Side-chain edits in a minibinder against excinuclease ABC subunit B

The surface this binder covers on excinuclease ABC subunit B is made mostly of beta strands and the loops beside them, with a mix of polar and hydrophobic side chains. The binder is a 64-residue miniprotein containing both helix and strands.

The target sequence, which may be one domain of the full protein, is: MRIAIAFLLLASPAAAWEFSASPICTLTDTSAAGDITVTYDPAMTEYAVTVTLPEGQWPSDLTFGMAFANDRPLSIQTDRHVISPDGRSITVKDRGFGNVLNGLEFNTRAYAMLGDTTVGFDLTDIGPAITAFRNCPAANLA

The starting binder sequence is: MKKIIELNIYGYSKDEELMRKFAEKVAELYKEENPDAKFLSGPKQEKDEKGYFFKATVPVEVEE

Predicted starting complex, target first:
Amino acid sequence: MRIAIAFLLLASPAAAWEFSASPICTLTDTSAAGDITVTYDPAMTEYAVTVTLPEGQWPSDLTFGMAFANDRPLSIQTDRHVISPDGRSITVKDRGFGNVLNGLEFNTRAYAMLGDTTVGFDLTDIGPAITAFRNCPAANLA
Amino acid sequence: MKKIIELNIYGYSKDEELMRKFAEKVAELYKEENPDAKFLSGPKQEKDEKGYFFKATVPVEVEE
Repeated sequence: MRIAIAFLLLASPAAAWEFSASPICTLTDTSAAGDITVTYDPAMTEYAVTVTLPEGQWPSDLTFGMAFANDRPLSIQTDRHVISPDGRSITVKDRGFGNVLNGLEFNTRAYAMLGDTTVGFDLTDIGPAITAFRNCPAANLA
Repeated sequence: MKKIIELNIYGYSKDEELMRKFAEKVAELYKEENPDAKFLSGPKQEKDEKGYFFKATVPVEVEE
């Protein structure tokens, strides 16, 4: 009987993480803490992560970071971030995102950090969406 | 039951001081999520052979 669980449970925040294959492979979460979007454009062989504040602006600072906890913790620092003209979004692009995707897939919390600003995201129900994202090449490479 | 894990921190910056500061902030965030964690030392940095990655490791004792 342990079980309980039942919780029916699943109900819920599961819908927070979403995957879309179009126009490019896109993995998103929208929450009161802000928005995070991960994309892969196979035509350019380019991954990007963008974190958008719900209000206010990212500060200027030398390095942007992401941290992932608690099950397989890892963190990533870079100085290649770009802040949008309105200050609300920060983007990092790279040809490979293996550590970012592992951080998202195998942990329960993600954080984006620049200066004294930290935004946290719940990863509890990311599994189906990130699996779809990892399997998403454009059908034909044009 | 207690085990030792490593917080692995990867960086593109070649500035070791910025990497150390980032590693300290990550450790603080981890402690907030895991108040029972016991940090066994500060960050131990090593350079990746690729020359533009830094890896920092913080050993942490946690309850299973």

All structures and binding outcomes here are computed, and none rests on a laboratory measurement. Each design makes one edit to the working design, the best so far, and is compared with it. The starting binder cannot be placed reliably on the target, so what its residues touch is unknown.

The first design carries Glu6Val, which trades an acidic side chain in the binder's first strand for a small, branched hydrophobic one. Computed binding stays about level, and Glu6 is kept. Valine generally suits strands, but the binder's placement remains uncertain.

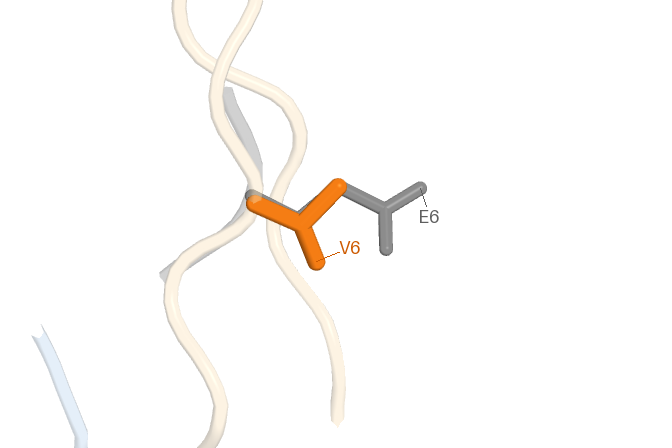
Glu6Val is shown with no target residue near enough to draw; in close-ups the old side chain is gray, the new one orange and any target residues blue. Dashes in these pictures mark polar contacts in a single prediction; a bond that most other predictions lack is treated as absent in the text.

Tyr12Phe removes the hydroxyl from a ring farther along the same strand. The edit is predicted to be tolerated, without a gain, and is not carried forward. This model does settle on the target: Phe12 lies against target Ile76, and its backbone hydrogen bonds to that of target Gln77. A defined pose need not bring better predicted binding.

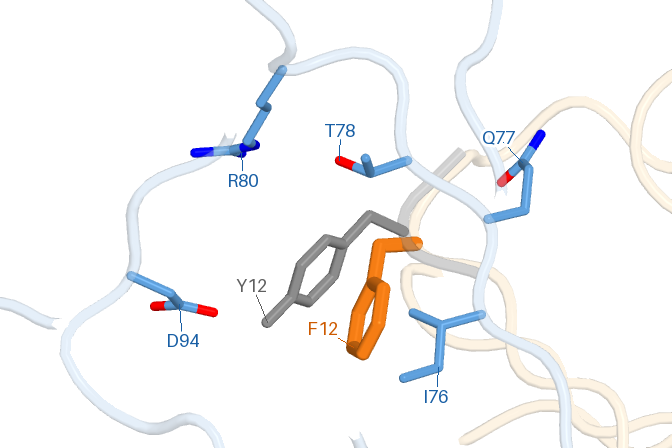
Tyr12Phe is shown with target Ile76, Gln77, Thr78, Arg80 and Asp94.

In the binder's helix, Lys25Val replaces a long, positively charged side chain with a short nonpolar one. This design is predicted to bind worse, so Lys25 stays. There is no dependable pose to interpret, though valine's shorter reach and poorer fit to helices are both plausible causes.

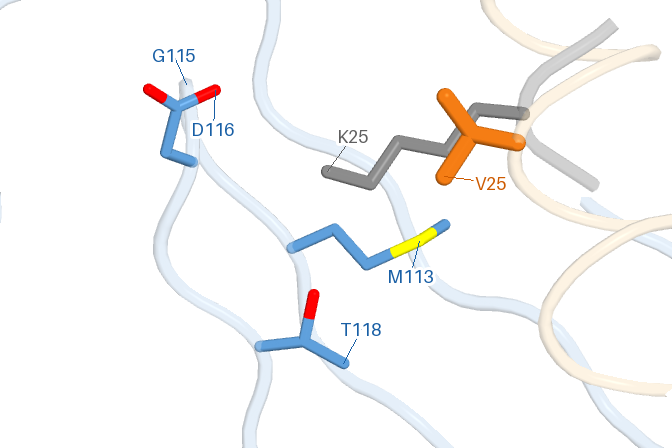
Lys25Val is shown with target Met113, Gly115, Asp116 and Thr118.

Phe22Gln swaps an aromatic ring on the helix for a polar amide. Computed binding hardly moves, and the working design is unchanged. With neither version placed reliably, this says little about whether the ring matters in a formed interface.

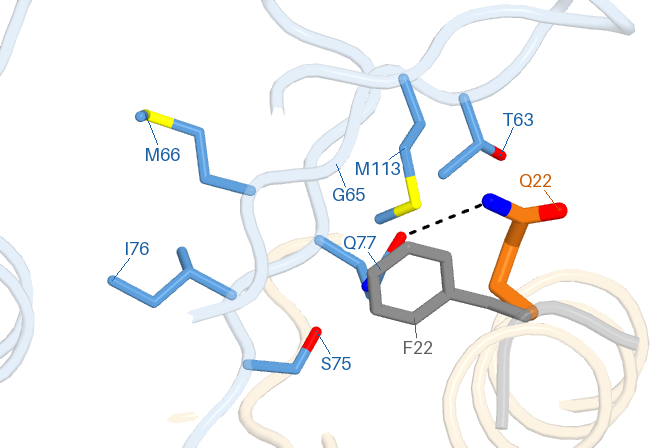
Phe22Gln appears among target residues including Gly65, Ser75, Gln77 and Met113.

Tyr12Gln puts the same amide in place of the ring at binder position 12. The result is expected to bind about as well as the working design, and Tyr12 remains. Unlike phenylalanine, glutamine leaves the pose unresolved, although the two rank alike.

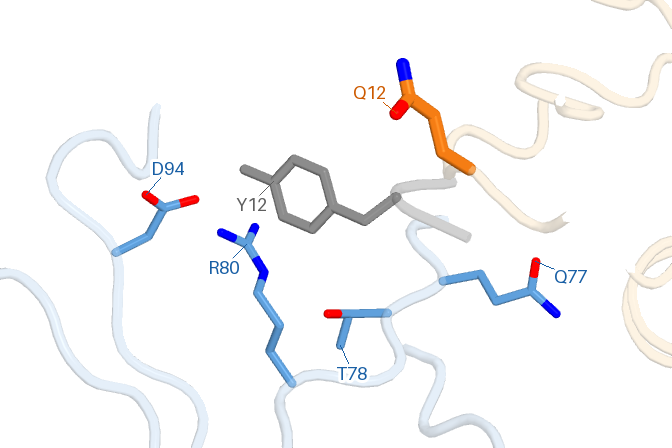
Tyr12Gln is shown with target Gln77, Thr78, Arg80 and Asp94.

Met19Ala cuts a flexible hydrophobic side chain on the helix back to a methyl group. Computed binding goes down, and the edit is dropped. No contacts can be assigned, but since alanine suits helices well, lost side-chain packing is a likelier cause than a disrupted backbone.

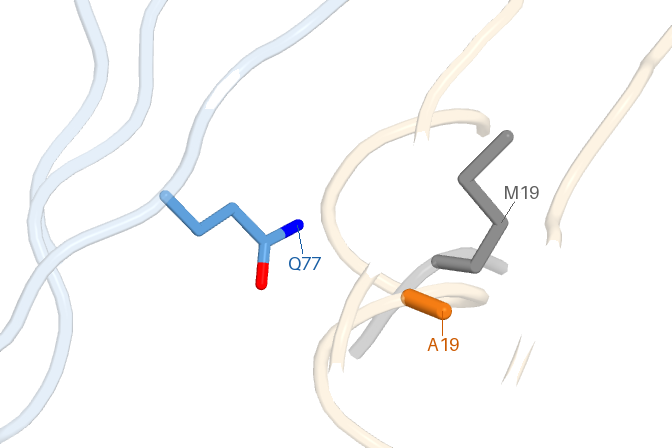
Met19Ala is shown near target Gln77, with the old binder laid onto the new pose.

At the end of the helix, Glu33Trp exchanges a negative charge for a large aromatic group. The edit is predicted to be neutral and is left behind. The added hydrophobic surface does not give the binder a definite position.

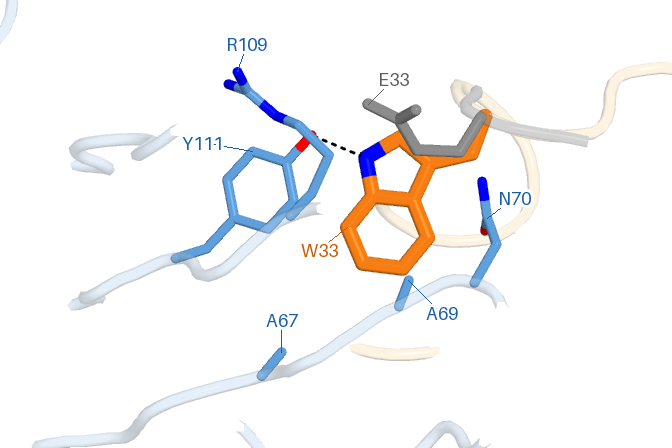
Glu33Trp is shown with target Ala67, Ala69, Asn70, Arg109 and Tyr111.

Asn8Ile makes a polar position in the first strand hydrophobic. Predicted binding is much the same, so Asn8 is retained. Here the complex is well defined, with Ile8 touching target Leu74 and forming backbone hydrogen bonds with target Pro73 and Ser75. Such main-chain pairing does not require isoleucine, which may be why the edit adds little.

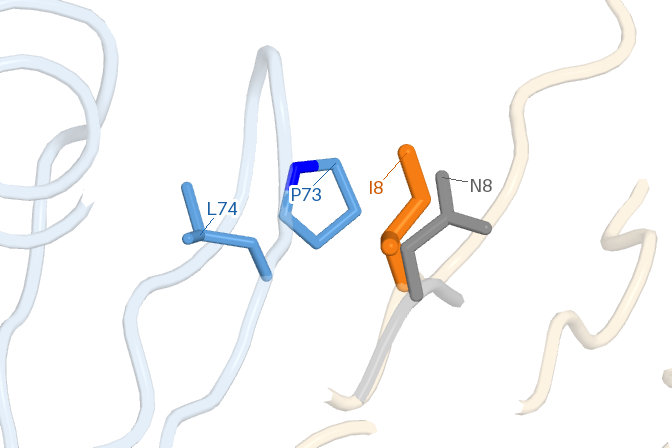
Asn8Ile is shown beside target Pro73 and Leu74.

In the loop after the first strand, Ser13Asn replaces a small polar side chain with a somewhat larger one. Computed binding holds steady, and the edit is not kept. The pose is still uncertain, and one polar group may simply be as good as the other here.

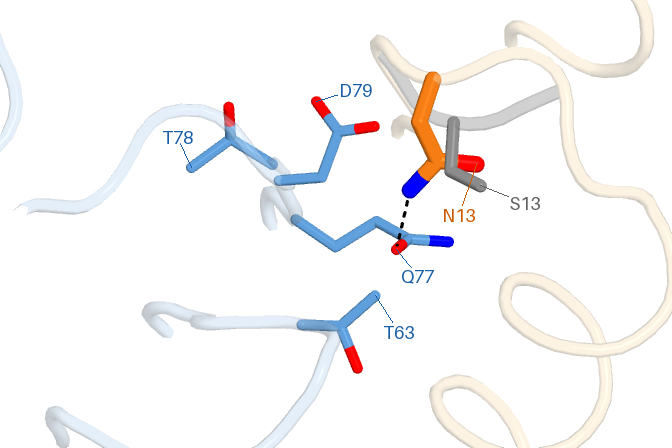
Ser13Asn is shown with target Thr63, Gln77, Thr78 and Asp79.

Glu33Asp shortens the acidic side chain at the end of the helix while keeping its charge. This design is expected to be neither a stronger nor a weaker binder, and Glu33 stays. As with tryptophan, no trustworthy placement emerges.

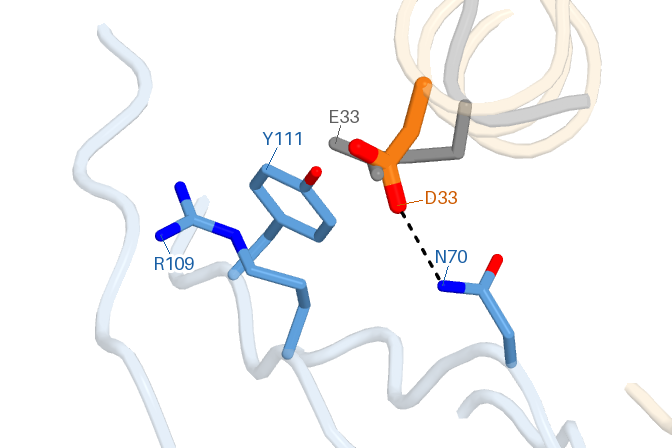
Glu33Asp is shown with target Asn70, Arg109 and Tyr111.

Ile5Trp enlarges a hydrophobic residue early in the first strand. The edit is predicted to make little difference, so Ile5 remains. The model is too uncertain to say whether the larger ring reaches the target.

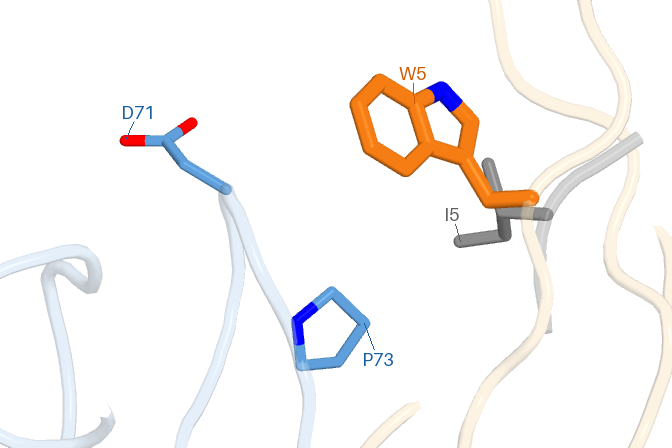
Ile5Trp is shown near target Asp71 and Pro73.

Phe22Leu keeps helix position 22 hydrophobic but replaces its flat ring with a smaller, branched group. This design is expected to be a weaker binder and is set aside. Loss of the ring cannot be the whole reason, because glutamine is tolerated here, and there are no reliable contacts to explain the difference.

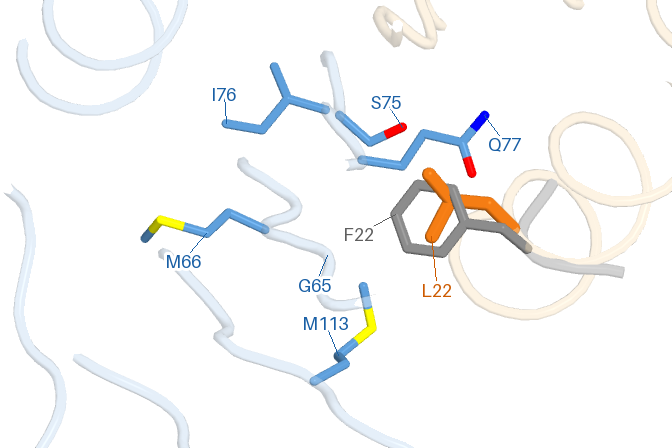
Phe22Leu appears among target residues including Gly65, Ser75, Ile76 and Met113.

Ser13Val exchanges the hydroxyl-bearing residue in the binder's loop for a branched nonpolar one. The design is predicted to bind far better and becomes the working design. The binder now has a defined pose, yet Val13 only grazes target Thr63 and Gln77, which seems too little to explain so large a change. Since asparagine makes no difference here, valine may act by restricting the loop's shape or by offering a compact nonpolar surface.

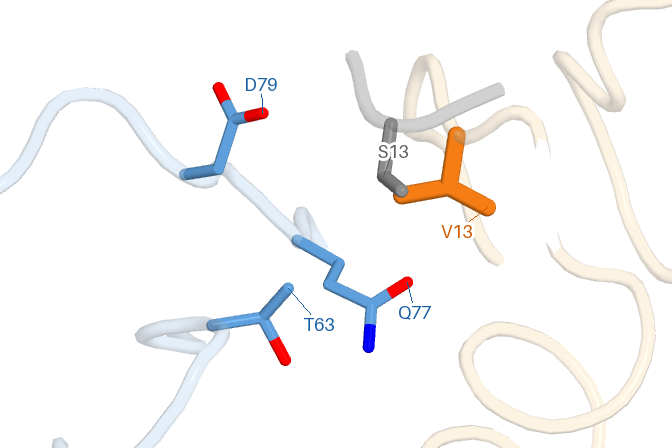
Ser13Val is shown with target Thr63, Gln77 and Asp79.

Leu29Ile moves the branch point of a helix residue that rests against target Tyr111 and Met113. Computed binding is essentially unchanged, and Leu29 is kept. Ile29 meets the same partners, while binder Tyr10 gains contact with target Leu74 and binder Glu33 loses contact with target Asn70. This hydrophobic patch appears to accept either shape.

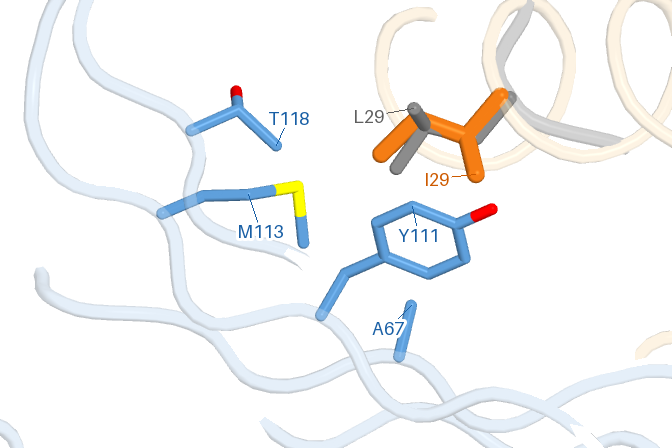
Leu29Ile is shown with target Ala67, Tyr111, Met113 and Thr118.

Tyr10Arg puts a flexible, positively charged side chain on a first-strand residue whose backbone hydrogen bonds to the backbones of target Ser75 and Gln77. The edit is predicted to be severely damaging, and Tyr10 stays. Arg10 keeps those bonds and lies against target Leu74 and Ile76. Elsewhere, binder Leu18 gains contact with target Thr63, and binder Glu33 parts from target Asn70. A likely cost is placing a charge beside hydrophobic side chains, where it could lose water without gaining a partner.

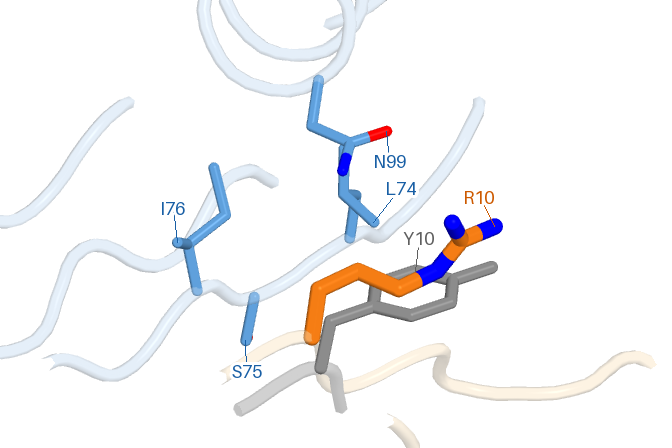
Tyr10Arg is shown with target Leu74, Ser75, Ile76 and Asn99.

Met19Phe introduces a rigid ring at a helix position where methionine just brushes target Gln77. Computed binding goes up, and Phe19 joins Val13 in the working design. The ring itself makes equally slight contact with Gln77. However, binder Tyr12 now meets target Ile76 and pairs with the Gln77 backbone, and binder Val13 settles against target Thr63, although binder Glu33 loses its contact with target Asn70. Together with the alanine result, this suggests that bulk at position 19 supports the neighboring strand and loop.

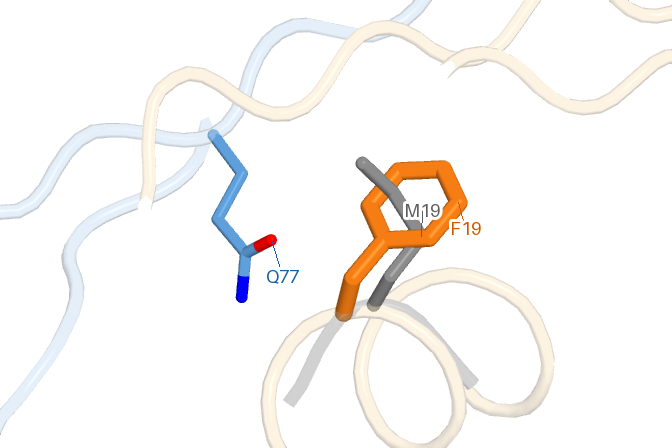
Met19Phe is shown near target Gln77.

Gln45Tyr places an aromatic ring in the binder's second strand, where glutamine has no consistent contact with the target. The edit is predicted to be advantageous and is carried forward. Tyr45 has no lasting target contact either, so the interface does not explain the gain. Tyrosine favors strands and may stabilize the binder's own sheet.

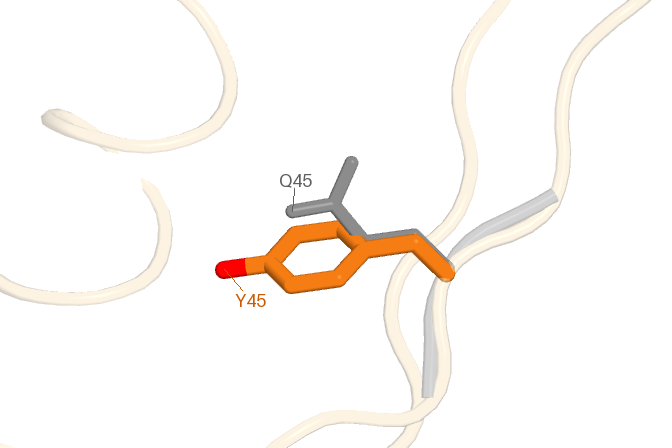
Gln45Tyr is shown with no target residue close enough to draw.

The best design overall is Ser13Val/Met19Phe/Gln45Tyr, which is predicted to bind far better than the start and has a confidently modelled interface. Its sequence is: MKKIIELNIYGYVKDEELFRKFAEKVAELYKEENPDAKFLSGPKYEKDEKGYFFKATVPVEVEE

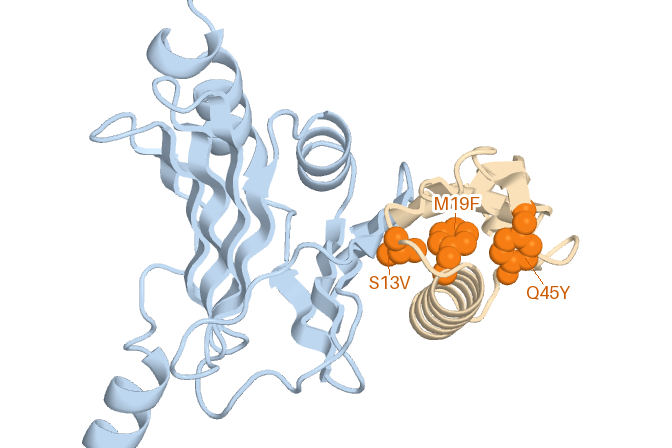
The whole final complex shows the target in pale blue and the binder in pale orange, with the Ser13Val/Met19Phe/Gln45Tyr side chains as orange spheres.

The predictions favor a binder that pairs a strand with the target segment from Ser75 to Asp79. Binder Asn8, Tyr10 and Tyr12 supply the backbone hydrogen bonds, and the two tyrosines cover target Leu74 and Ile76. Binder Ile5 and Leu7 add hydrophobic contact with target Pro73, and Ile9 lies on target Ser75. In the following loop, a compact nonpolar residue is favored over the polar ones tried: Val13 ends up against target Thr63, Gln77, Thr78 and Asp79.

The helix carries most of the remaining modelled interface. Binder Leu18 meets target Leu62 and Thr63, Phe22 spans target Gly65, Ser75 to Gln77 and Met113, and Val26, Leu29 and Tyr30 reach target Ser75, Tyr111 and Pro73, respectively. Around these largely nonpolar residues, binder Lys25 hydrogen bonds to the backbone of target Gly115, Glu33 to target Tyr111, and the loop residue Asn34 to target Asn70.

On the binder, the predictions thus favor valine at 13, tyrosine kept at 10, a long lysine at 25, leucine or isoleucine at 29, and aromatic rings at 19 and 45, where the benefit is probably indirect. They argue against alanine at 19, leucine at 22, valine at 25 and, most strongly, a charged arginine at 10 beside the target's hydrophobic Leu74 and Ile76.